# Designing a minibinder against a LysR-family helix-turn-helix protein

The target is a LysR-family regulatory helix-turn-helix protein from Alphaproteobacteria, possibly a single domain of it. The site spans a helical surface and neighbouring loops, one of them rich in arginine.

Target sequence: MLVRHLSYFVALAREQHFARAANACAISQPTLSAAIARLESDLSTPLVRRGRRFEGLTPEGERLLEWARGVVADYERLCGDLQGMRGRV

Starting binder, 79 residues: SISEEDRDELLDGLGHMYMFHLAGDLTKDEFAKEFKELLADVFGGDEEAAKEFVQEQVEVAKKHGDWEEIYEVLEKILQ

Backbone model:
Amino acid sequence: MLVRHLSYFVALAREQHFARAANACAISQPTLSAAIARLESDLSTPLVRRGRRFEGLTPEGERLLEWARGVVADYERLCGDLQGMRGRV
Amino acid sequence: SISEEDRDELLDGLGHMYMFHLAGDLTKDEFAKEFKELLADVFGGDEEAAKEFVQEQVEVAKKHGDWEEIYEVLEKILQ
């Protein structure tokens, strides 16, 4: 399970739309779909409600979203800290 | 042609159903059937307009290798 896939999942939950989420992440729609399917496989549970279009997350998906937001935020904070260290004169 | 909102709905459905296919919840034939039903709902039975949209997506799929499986589903719909 990759931080990148968690960030795609967070984007999907925010945009509530597969194509808009993919665009927001600067990736193709098939790449987004594959990342979400991989998360479901890795965790052995559905995360996105089944339907013909995005209709929300499963309860398990909502639980993952809480955790994933924290992980992505911490990762981004670390990246910013490291960049600040490289930019210090 | 269709509204941007209708286009967005179709593209969301395509990504959603492809994700279900990869998860093992839809066979390729079921994906084609479900997407064809969504097309019918959006286009109100205007089969020619639906076919034009699908042909546009086929051209997109031909240009990108990661779209190959979606291309196959779109071709089934055009049959």

All structures and outcomes here come from computation, with none measured at the bench. Changes are always in the binder, each variant is built on the best design so far, and target residues are labelled as such.

## D to E at position 12, L to I at 14, G to N at 15, D to E at 41

This variant scores below the start and is dropped. In helix 1, D12 hydrogen-bonds to the backbone of target F18 and F54, whereas the longer E12 trades target F54 for target A19. N15 gains a hydrogen bond to target Q29 as L11 loses one. I14 makes no lasting contact, and E41 keeps the salt bridge to target R52. No single change can be blamed.

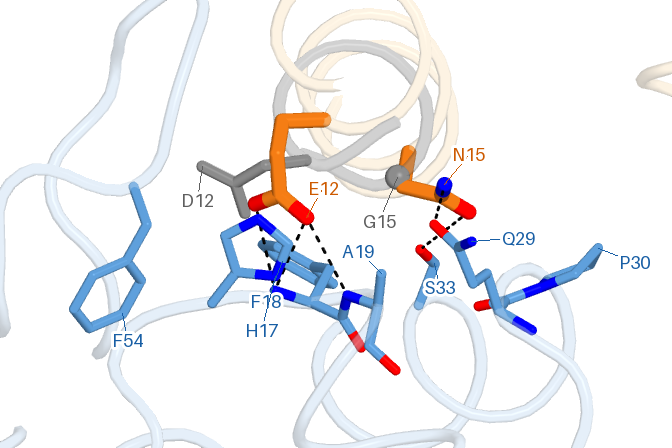
D to E at position 12 and G to N at 15 (old side chains gray, new orange), with target F18, A19, Q29 and F54 in blue. In every panel, a dashed line is a polar contact in that particular model; the description keeps to bonds found in a majority of the models.

## H to D at position 16, L to M at 22

Computed binding goes down, so the start stays. H16 hydrogen-bonds to the backbone of target R49, G51 and R53. D16 makes none of these bonds, which suggests that opposite charge alone does not satisfy this basic loop. L22 rests on target A34, while M22 only grazes target A37.

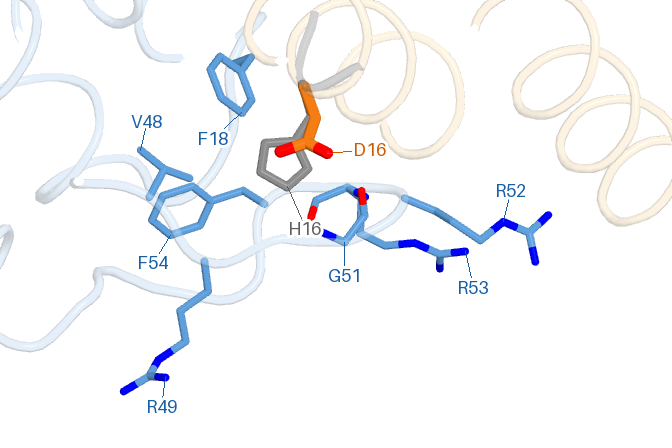
H to D at position 16, beside target F18 and the target loop around G51.

## D to I at position 12, G to D at 13, M to S at 19, L to Y at 22

The predicted loss is large, and the variant is discarded. The model cannot place it reliably, so its contacts are unknown. Isoleucine lacks the hydrogen-bonding group of D12, and serine is probably too small to replace M19 against target F18, I36, A37 and V48.

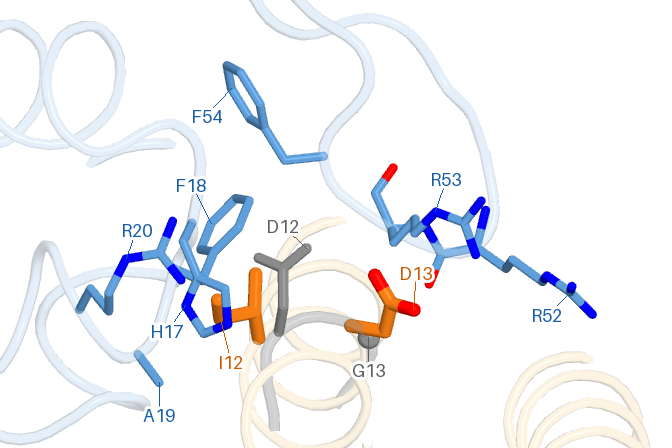
D to I at position 12 and G to D at 13, overlaid on the earlier pose near target F18, R53 and F54.

## E to Y at position 9

This change scores far below the start and is not kept. E9, in helix 1, lies against target R53 and forms a salt bridge with it. Tyrosine still touches the arginine but is neutral, so the lost charge pairing is the likely cost.

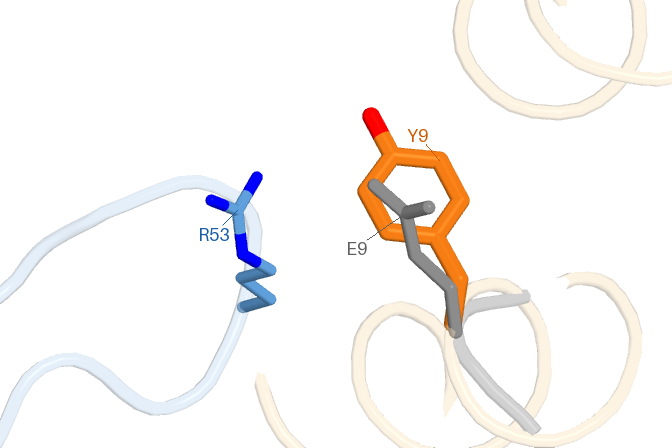
E to Y at position 9, next to target R53.

## G to A at position 13, D to N at 41

By the model, this variant is less likely to bind, and it is set aside. Position 13 only brushes the target either way. In helix 2, neutral N41 gives up the salt bridge from D41 to target R52, a plausible cause that the pair does not isolate.

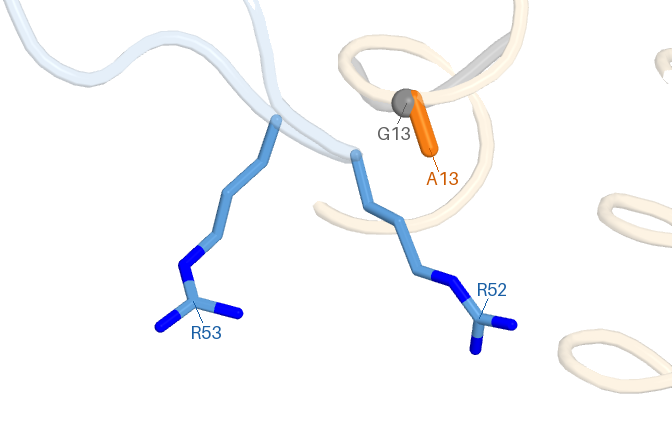
G to A at position 13, near target R52 and R53.

## D to M at position 12, D to H at 66

Computed binding falls sharply, and neither change is kept. No dependable bound structure emerges. Methionine cannot reproduce the bonds from D12 to the target backbone, and the second change replaces a loop aspartate that hydrogen-bonds to target S28. Either could matter.

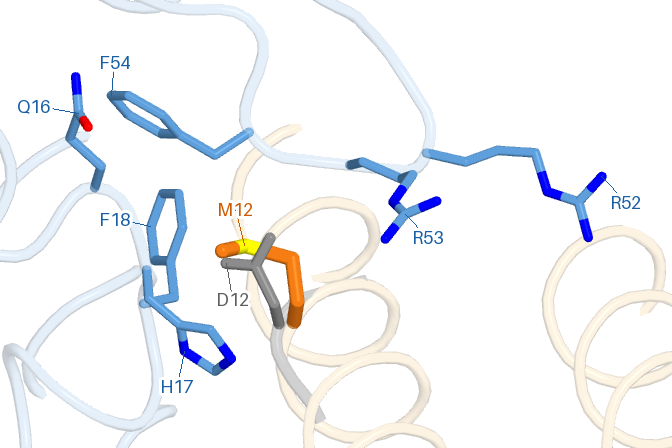
D to M at position 12, with target H17, F18 and F54.

## D to H at position 12

Histidine is predicted to destabilize the complex greatly, so D12 stays. The binder's placement becomes uncertain, and this time position 12 alone is responsible. A ring probably fits poorly where a compact side chain accepts hydrogen bonds from the backbone of target F18 and F54.

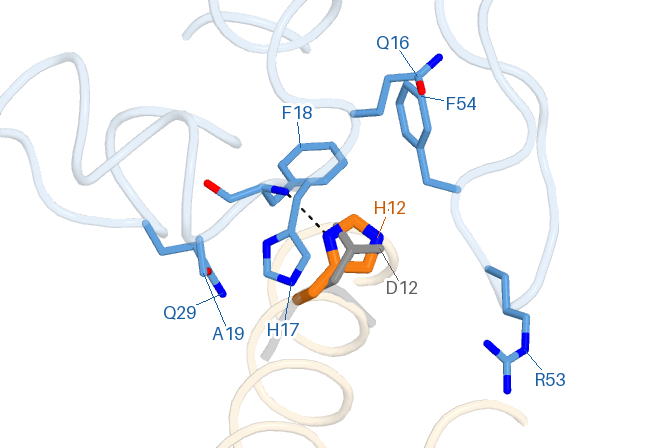
D to H at position 12, among target H17, F18, R53 and F54.

## G to E at position 15, D to Y at 41

The pair scores far below the start and is dropped. There is no trustworthy pose to inspect. G15 sits close enough for a backbone hydrogen bond to target S33, so glutamate may crowd the surface, while Y41 removes a charge that pairs with target R52.

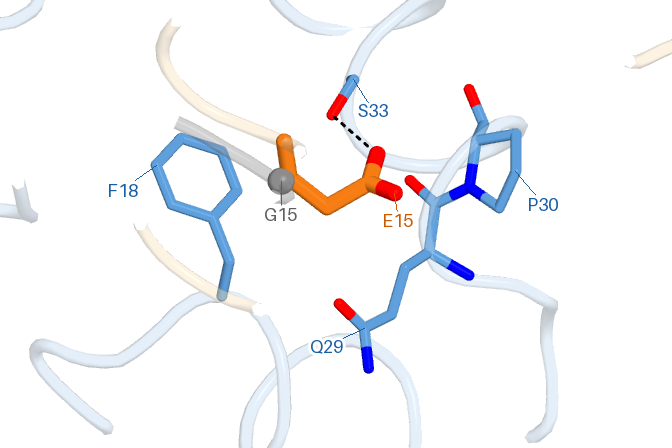
G to E at position 15, facing target F18, Q29, P30 and S33.

## L to Y at position 38

Tyrosine brings a predicted gain, making this the best design so far. From helix 2, L38 scarcely reaches target R52, whereas Y38 lies against it. An aromatic ring suits arginine's flat, charged end, which may outweigh the loss of the backbone hydrogen bond between L11 and target Q29.

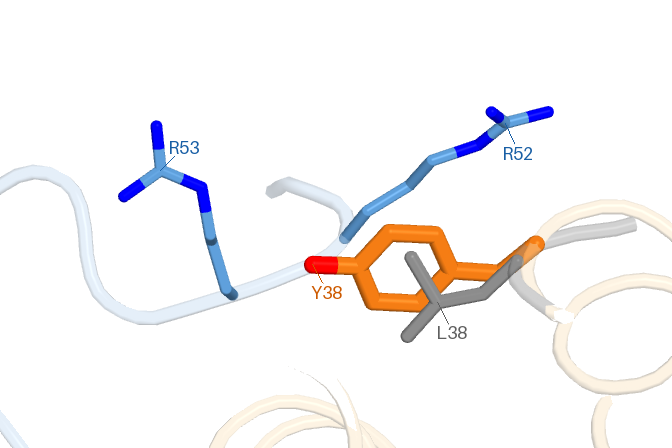
L to Y at position 38, beside target R52 and R53.

## D to A at position 12

Against the Y38 design, alanine gives a large predicted loss and is not retained. A12 still touches target H17 but loses the hydrogen bonds to target F18 and F54, and E9 parts from target R53. Small size alone appears insufficient here.

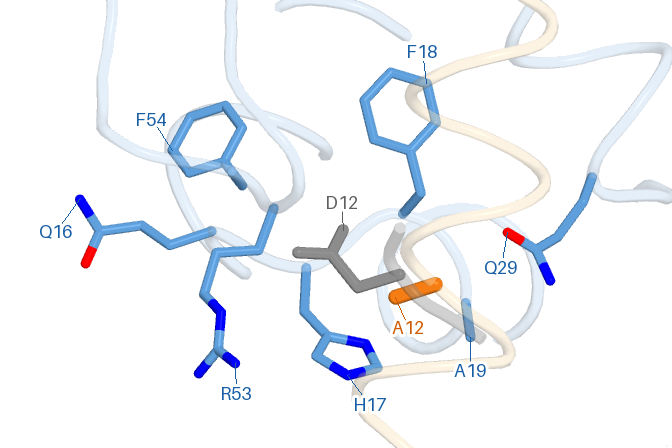
D to A at position 12, with target H17, F18, R53 and F54.

## E to P at position 9, F to P at 20, L to I at 26, Y to W at 38

Computed binding drops steeply, leaving the Y38 design in place. P9 loses the salt bridge to target R53. P20 and W38 still meet target R50 and R52 respectively, and loop position 26 has no lasting contact before or after. The prolines may also distort helix 1, since they lack a backbone hydrogen-bond donor.

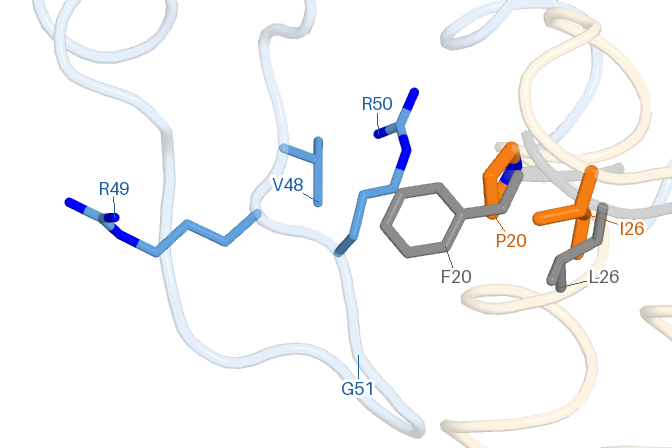
F to P at position 20 and L to I at 26, with target V48 through G51.

## L to G at position 14, I to K at 70

The model finds this variant far less likely to bind, and it is discarded. Its bound position is unresolved. L14 hardly contacts target Q29, but glycine could loosen helix 1. In helix 4, lysine puts a charge where I70 meets the nonpolar ring of target P30.

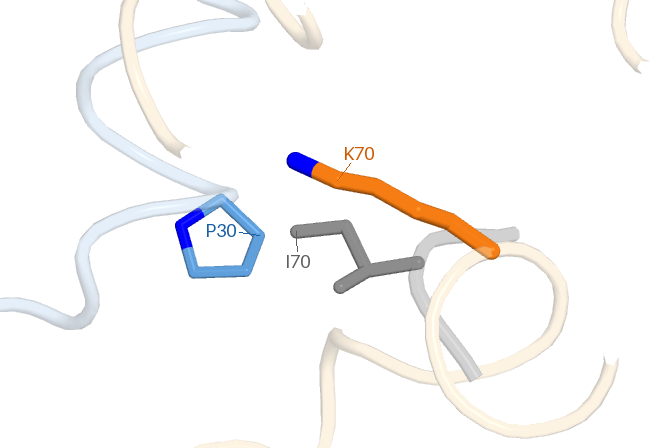
I to K at position 70, next to target P30.

## D to Y at position 8, D to N at 12, F to M at 20, D to E at 25

Together these score above the Y38 design, and all are carried forward. Y8 keeps a backbone hydrogen bond to target H17 and settles against target H17 and A19. The longer E25 forms a salt bridge to target R50, which D25 only skims in the preceding design, and M20 takes over from F20 against that arginine. N12 keeps the bond to target F18 but loses the one to target F54. Which changes supply the gain is unresolved.

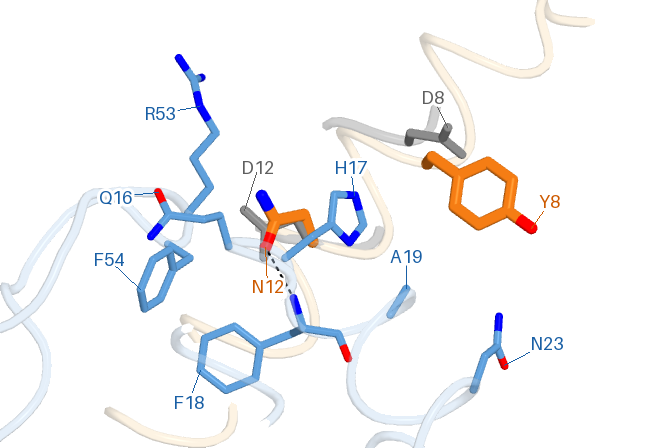
D to N at position 12 and D to Y at 8, near target H17, F18, A19 and F54.

## N to D at position 12, A to K at 49

Computed binding goes up, and this becomes the best design so far. D12 regains the hydrogen bond to the backbone of target F54 and adds a salt bridge to target R53. Position 49, in helix 3, stays clear of the target with either residue. The contacts point to aspartate, though a contribution from K49 cannot be excluded.

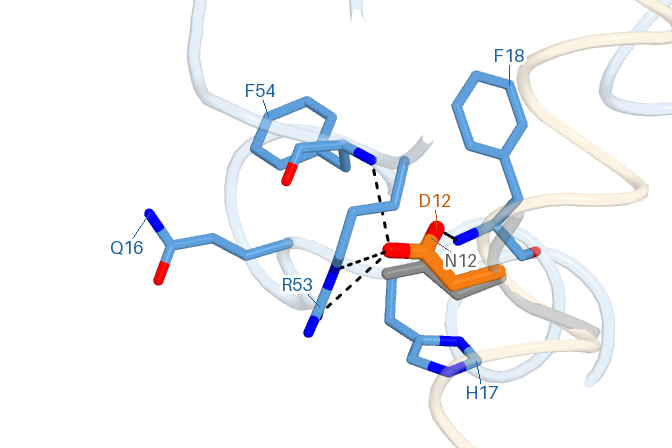
N to D at position 12, among target H17, F18, R53 and F54.

## M to D at position 19, M to D at 20

The two aspartates are predicted to destabilize the complex severely, so both methionines stay. The model settles on no clear arrangement. D19 would bring a charge onto the largely nonpolar patch around target F18, I36 and V48, and D20 may be too short to lie along target R50.

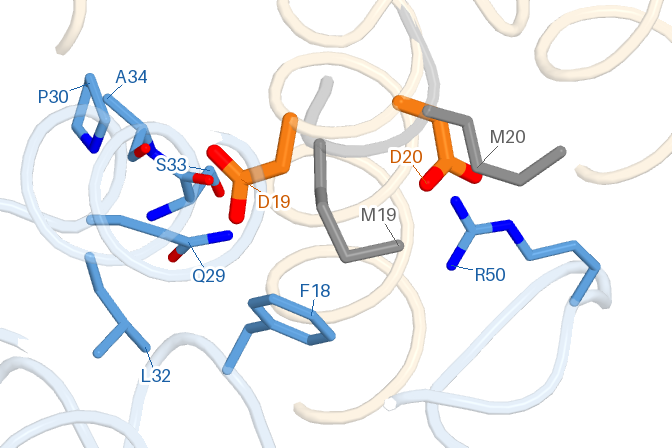
M to D at positions 19 and 20, overlaid on the earlier pose near target F18, S33 and R50.

## L to F at position 11, D to N at 12, L to P at 14, M to Q at 19

This variant scores far below the best design so far and is dropped. Without a reliable structure, contacts cannot explain the result. N12 appears in an earlier improved variant, so suspicion falls more on proline within helix 1, polar Q19 on the nonpolar patch, or bulkier F11.

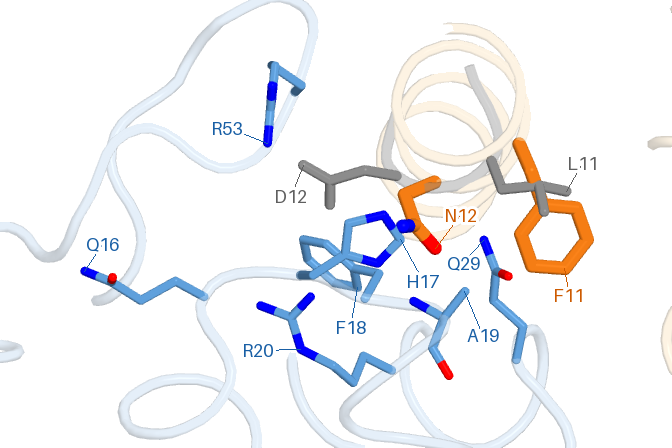
D to N at position 12 and L to F at 11, overlaid on the earlier pose near target H17, F18, Q29 and R53.

## The resulting design

The best design overall is the variant with N to D at position 12 and A to K at 49, which scores far above the start. Its net changes are D to Y at position 8, F to M at 20, D to E at 25, L to Y at 38 and A to K at 49. Its interface is modelled with confidence.

Final sequence: SISEEDRYELLDGLGHMYMMHLAGELTKDEFAKEFKEYLADVFGGDEEKAKEFVQEQVEVAKKHGDWEEIYEVLEKILQ

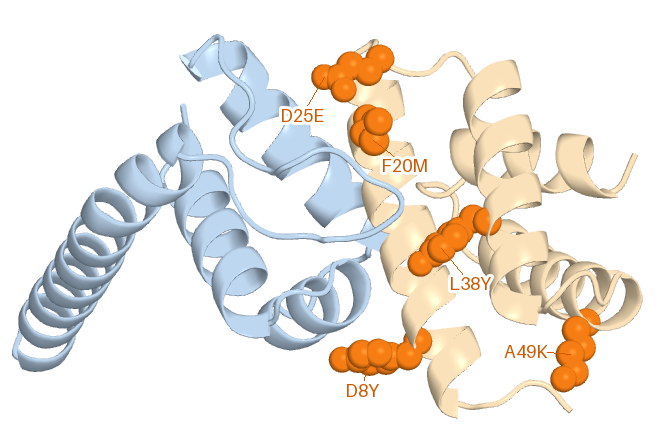
The final complex, with the target pale blue, the binder pale orange and side chains that differ from the start as orange spheres.

## What this target wants from a binder

The predictions favor an interface carried by helix 1, with aspartate at position 12 linking the backbone of target F18 and F54. Asparagine is tolerated there in one combination, whereas alanine or histidine alone causes a large predicted loss. Glutamate is strongly preferred to tyrosine at position 9, although the final model shows E9 against target R53 without a salt bridge. Evidence from combined changes supports keeping G15 small, H16 for bonds to the target's loop backbone, and M19 on the nonpolar patch.

Around this core, the favored design meets arginines with both acids and bulky side chains. Target R52 takes the ring of Y38, the only gain traced to a single change, along with E34, E37 and D41, while target R50 takes M20 and E25. Y8 rests on target H17 and R20, and Y18, W67 and I70 cover target P30.

The predictions argue against prolines within helix 1, removing the acids that face the arginine-rich loop, and polar or charged replacements at positions 19 and 70.